Engineer: Which surface does this minibinder cover on its target, a MaoC family acyl dehydratase?
The target sequence is MTTYFEDRSEGDTDRFGSYHVTEAEIVEFATTYDPQWFHTDPVRAESASIYGRLIASGWHTAAMTMRMLVDHRLRDAKALGALGVDDLRWPNPVFPGETLSVETEVVETRRSEGAPERGIVRTDVRTVDDTDETKLEMTPIVLYASREA
The starting binder is MSDIERYVKEKYAENFEDIKKAVDYLVARYGDDESVHAIYARAYSQQFGITEEDFLAFVRSRR

Modelled complex:
């Protein structure tokens, strides 16, 4: 079923996803996009990192979050793109072997001024592990097509 | 010491101890998983200046 602007309501909550994080994918992502040693070298991370282990790049955590959002929320939505992301934070690191899921809450919907064919949906997003520890928080601002325009 | 290990030690002397630690870790954790070996060969090639080919040859010689 296709999701339009009118199908998102303030206060709507959801929880979804089950993303298993491997060491190899952490190294692969970081080698391309954030090749700091504590993201690419598990041997050195174990002995020298402030966390004592390899950790995912924060941008990799955002990418894994986005994948779950696409798979469970956006694939069948008339999302026209994002205007930005408010309040991006990484409260805790992601370690190899963790499983991630996403919690969402729609916090604002409004039609775009001067453009009745579309509206803005702001959604609080929280990425958590199996113990409910928060790994990422952000509030994407997503533009949706309106069914009524 | 294998012929490959000696070759790597001579060619990459400055970083050899770190390269050896990386190879030993990879063999102990991932055994014969060549797709994982390739990922790490790229990462360590960037870090230590060892070619992916030489790194993977060292990995194969240890496993």

Analyst: It covers a helix bearing the target's Glu23, Val27 and Thr31, and the following stretch through Thr40, Asp41, Pro42 and Val43. The binder meets this partly acidic, partly hydrophobic patch with its second and third helices. All structures and outcomes here are computed and may be mistaken.

Engineer: With Y44R, in the binder's third helix, how does binding compare with the start?

Analyst: It is predicted to be comparable. Tyr44 hydrogen-bonds to the target's Asp41. Arginine still rests against that residue but bonds to the backbone of target Thr40, while binder Gln47 switches from Thr40 to Asp41. The exchanges seem to balance, and Tyr44 stays.

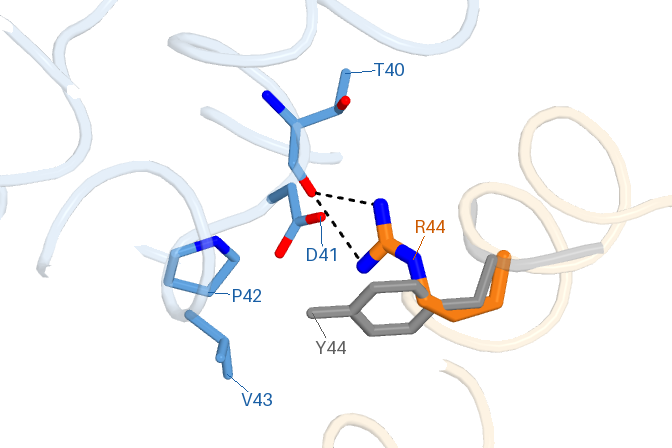
Y44R beside target Thr40 and Asp41, with the old side chain gray, the new one orange and target residues blue. Throughout, dashed lines are the polar contacts of just the one model drawn; the text counts only contacts that most of the models share.

Engineer: Does I4Q, in the first helix, make a better binder?

Analyst: No, the prediction is about the same. Neither side chain keeps contact with the target, so the mutation is set aside.

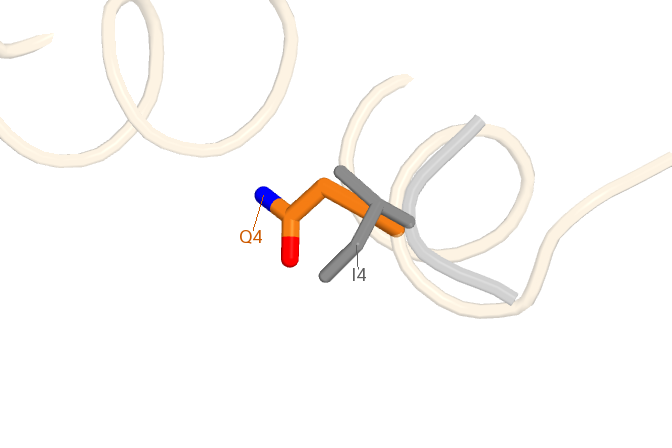
I4Q, with no target residue close enough to draw.

Engineer: Is the A43G+Q47G mutant predicted to bind better?

Analyst: No, worse, and it has no reliable docked structure. Binder Ala43 grazes target Val27, Thr31 and Thr40, and Gln47 hydrogen-bonds to Thr40. Glycines remove both side chains and may loosen the helix, but their effects can't be separated.

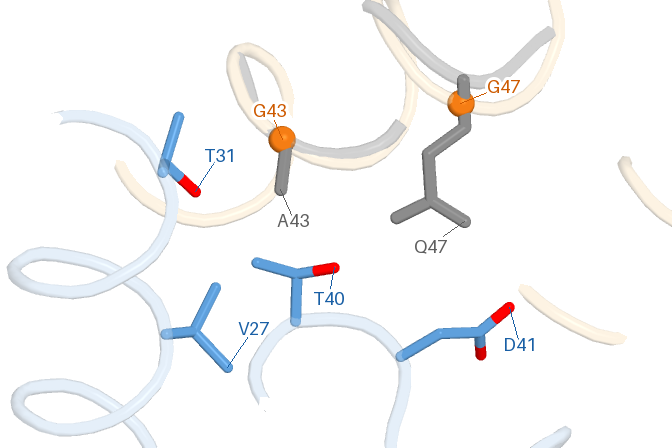
A43G+Q47G laid onto the earlier design's pose, near target Val27, Thr31, Thr40 and Asp41.

Engineer: How does Q47K alone compare with the start?

Analyst: Predicted binding is worse, again with an uncertain placement. Lysine might seem suited to the nearby target Asp41, but it replaces the amide that bonds to Thr40. That neutral group probably fits better, so Gln47 stays.

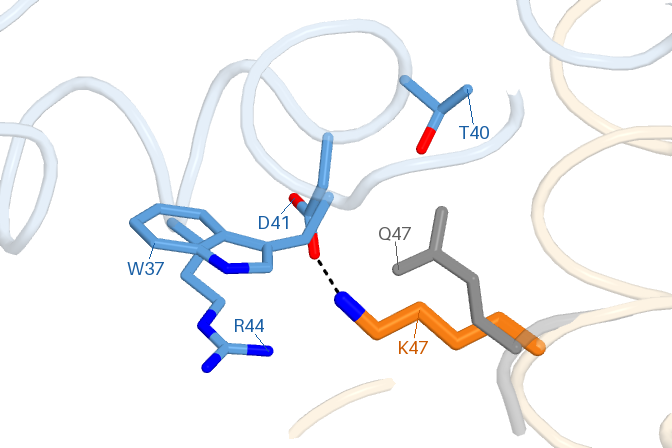
Q47K near target Trp37, Thr40, Asp41 and Arg44.

Engineer: Does M1R+F48Y improve binding?

Analyst: Yes, in the prediction, and it becomes the best design so far. Binder Phe48 only brushes target Asp41, whereas tyrosine's hydroxyl hydrogen-bonds to it. Position 1 has no lasting contact either way. The new bond is a plausible cause, though the mutations aren't tested separately.

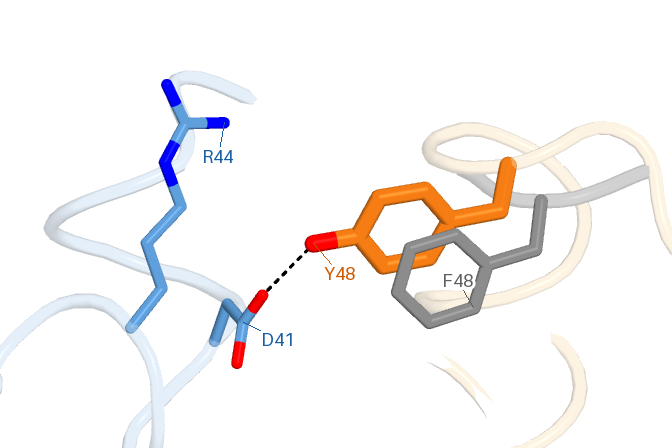
F48Y beside target Asp41 and Arg44.

Engineer: Is adding I39R, in the third helix, predicted to help?

Analyst: No, it comes out far worse and is dropped. Binder Ile39 lies against target Val27 and Glu28, and with arginine no dependable pose emerges. Despite the neighbouring acid, the spot seems to prefer a compact hydrophobic group to a long, charged one.

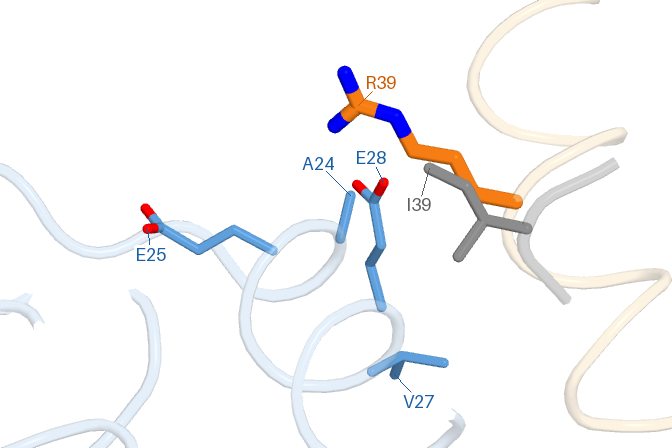
I39R near target Ala24, Val27 and Glu28.

Engineer: How does K9R compare with the best design so far?

Analyst: Computed binding is similar. It swaps one positive side chain for another in the first helix, and neither engages the target. Lys9 stays.

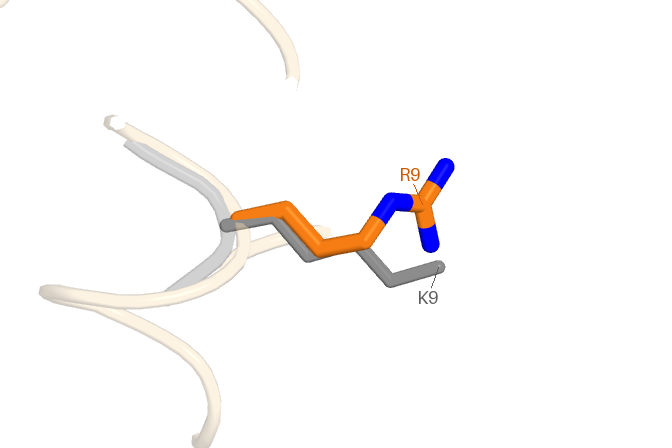
K9R, with no target residue within drawing range.

Engineer: Does Y25L, in the second helix, make a better binder?

Analyst: No, a far worse one by prediction, with no trustworthy pose. Binder Tyr25 hydrogen-bonds to target Glu23 and nestles against Pro42 and Val43. Leucine is hydrophobic but lacks both the hydroxyl and the broad ring, so it probably can't span these polar and nonpolar partners. Tyr25 stays.

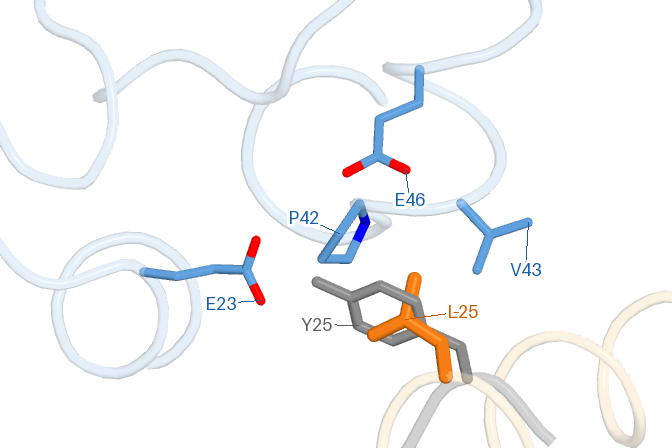
Y25L near target Glu23, Pro42 and Val43.

Engineer: Is the I4Q+A22G+A38R mutant predicted to be the better binder?

Analyst: Yes, and all three mutations carry forward. None of the new residues steadily touches the target, and Gly22 gives up alanine's faint contact with target Val43. Elsewhere, binder Lys21 now leans on Val43 and Gln46 on target Pro35, while Tyr44 loses its packing against Asp41. The binder may settle differently, but the contacts don't reveal which mutation helps.

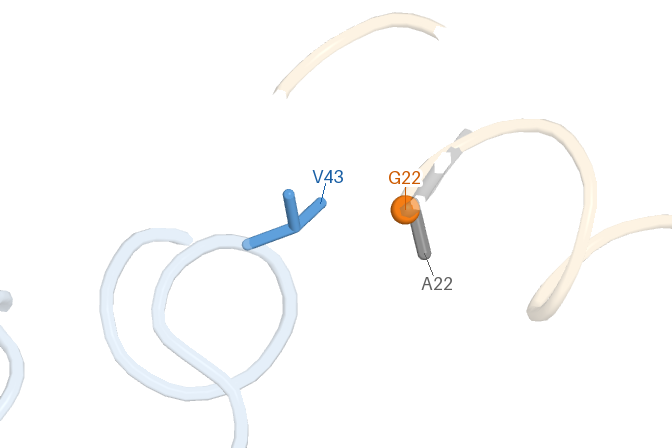
A22G beside target Val43.

Engineer: How does K21A+R42S+A43N compare with that design?

Analyst: It is predicted to bind far worse, cannot be placed confidently, and is dropped. Binder Lys21 touches target Val43, Arg42 hydrogen-bonds to Thr32, and both Arg42 and Ala43 sit against Thr31. Shortening two side chains may remove that support, and asparagine may crowd Thr31, but no single mutation can be blamed.

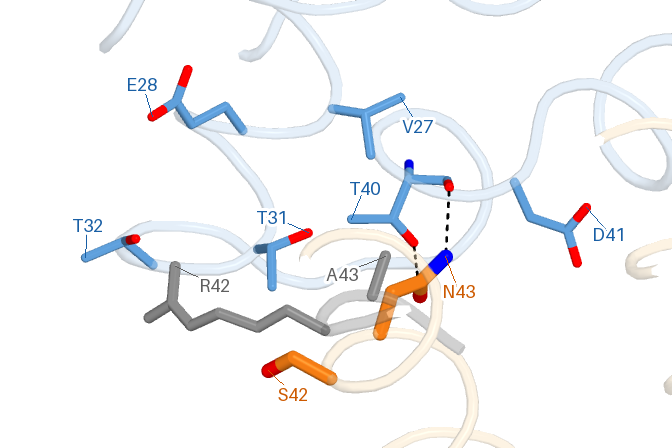
R42S+A43N near target Val27, Glu28, Thr31 and Thr32.

Engineer: Does Y40F, in the third helix, strengthen binding?

Analyst: Yes, it is predicted to, making this the best design so far. The binder's ring stays against target Val27 and Pro42 but loses its hydrogen bond to Glu23. Binder Tyr25, Arg29 and Tyr30 already serve that glutamate, so another hydroxyl may not repay the cost of leaving water.

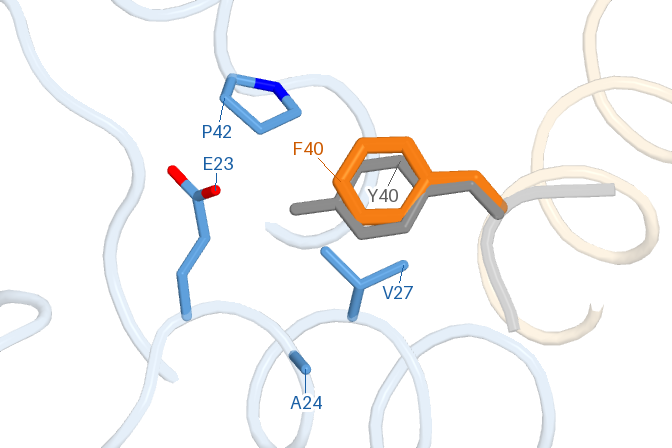
Y40F among target Glu23, Ala24, Val27 and Pro42.

Engineer: Is I39A+F40H+R42Q predicted to bind better still?

Analyst: No, far worse, so it is discarded. Binder His40 restores a hydrogen bond to target Glu23, and Ala39 still touches Val27 and Glu28, adding Ala24. But Gln42 lacks arginine's bond to Thr32, the salt bridge from binder Arg29 to Glu23 disappears, and Lys21 and Ala43 lose their packing. Those losses and a less hydrophobic centre could together explain it.

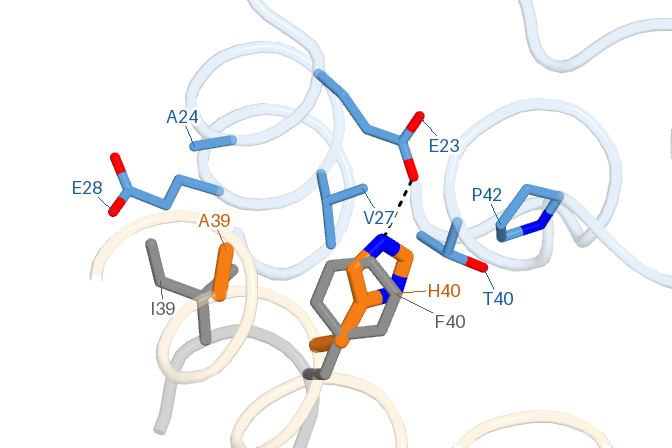
I39A+F40H near target Glu23, Val27, Glu28 and Pro42.

Engineer: How does V36R+A43Y compare with the best design so far?

Analyst: Its modelled binding is far worse, and neither mutation is kept. Binder Arg36 presses on target Ala24, which valine only skims. Tyr43 reaches Thr40 and hydrogen-bonds to Asp41, in place of alanine's contact with Thr31. However, binder Tyr44 loses its bond to Asp41, Gln46 its bond to Thr31's backbone, and Lys21 its hold on Val43. The added bulk may displace established contacts.

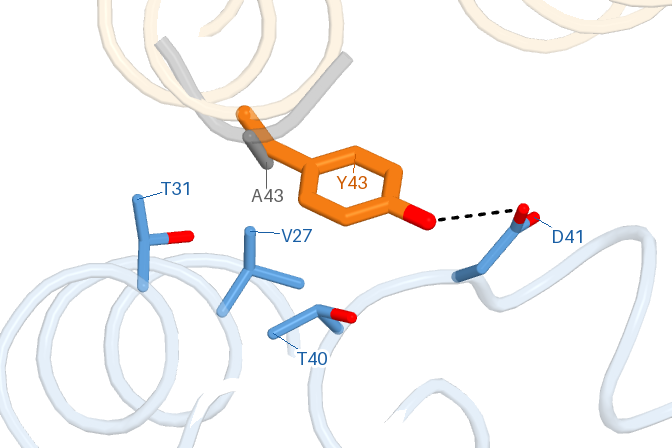
A43Y near target Thr31, Thr40 and Asp41.

Engineer: Does S35A+Q46V make a better binder?

Analyst: No, the prediction shows no real difference. Binder position 35 has no steady contact. Val46 trades glutamine's bond to the target's Thr31 backbone for packing there, and still meets Pro35. Binder Gln47 and Tyr48 gain bonds to Pro35's backbone and target Arg44 respectively, but binder Asp18 nears the like-charged Asp41. These may offset each other, and the pair isn't kept.

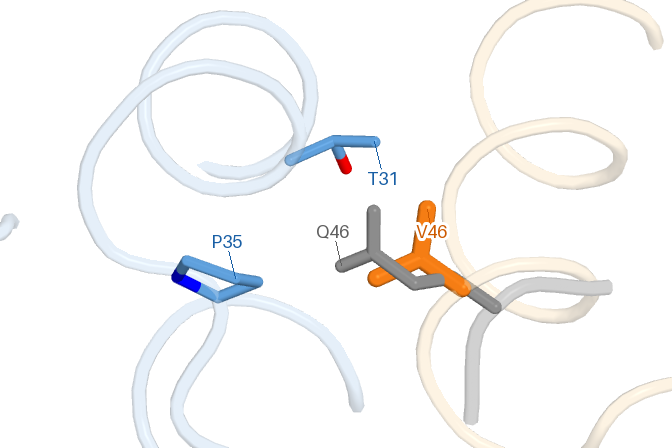
Q46V beside target Thr31 and Pro35.

Engineer: Is A13P, in a binder loop, predicted to be an improvement?

Analyst: No, it is comparable. Proline restricts the backbone, which this loop appears to tolerate, and neither residue contacts the target. Ala13 stays.

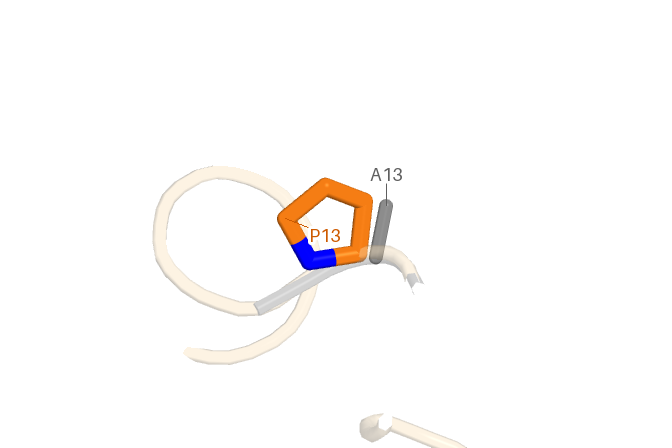
A13P, with no target residue near enough to show.

Engineer: How do they compare when combined as A13P+S35A+Q46V?

Analyst: Predicted binding again matches the best design so far, which stands. Binder Val46 rests on target Thr31 and Pro35 without glutamine's hydrogen bond, Gln47 bonds to Pro35's backbone, and Asp18 approaches Asp41. Pro13 and Ala35 add no contact.

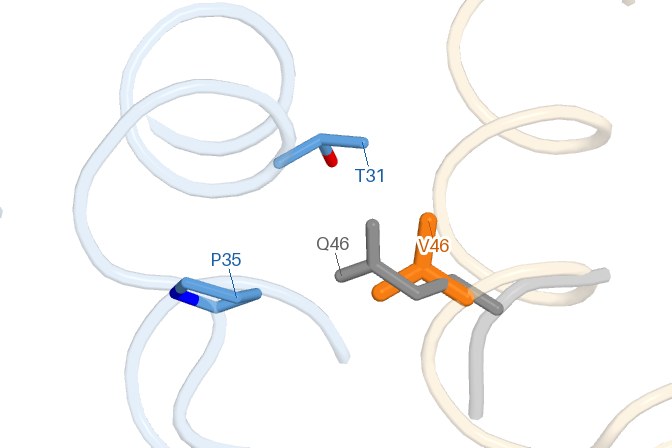
Q46V in the triple mutant, beside target Thr31 and Pro35.

Engineer: Which design is best overall?

Analyst: The one carrying M1R+I4Q+A22G+A38R+Y40F+F48Y. It is predicted to bind far better than the start, with a confidently modelled interface.
Its sequence is RSDQERYVKEKYAENFEDIKKGVDYLVARYGDDESVHRIFARAYSQQYGITEEDFLAFVRSRR

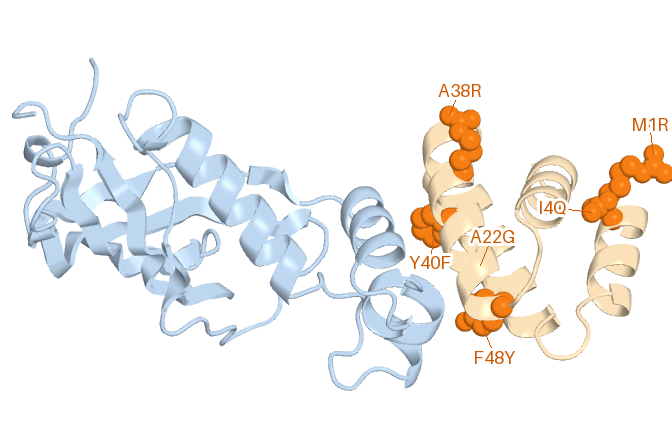
The final complex, with the target pale blue, the binder pale orange and side chains that differ from the start as orange spheres.

Engineer: So what does this target want from a binder?

Analyst: The predictions favor a hydrophobic centre ringed by polar partners. Binder Ile39 and Phe40 cover target Val27, with Phe40 also meeting Pro42. Binder Tyr25, Arg29 and Tyr30 engage Glu23, and Tyr25 and Lys21 lie against Val43. Tyr44 and Tyr48 offer hydroxyls to Asp41, Gln47 an amide to Thr40, and Arg42 a hydrogen bond to Thr32. Glutamine or valine at 46 can cover Pro35.

They disfavor arginine at 39, leucine at 25, lysine at 47 and, more mildly, the extra hydroxyl at 40. Keeping Ala43 and Arg42 looks prudent, though that evidence comes only from combined mutations. An added hydrogen bond is favored only where it leaves the surrounding fit intact.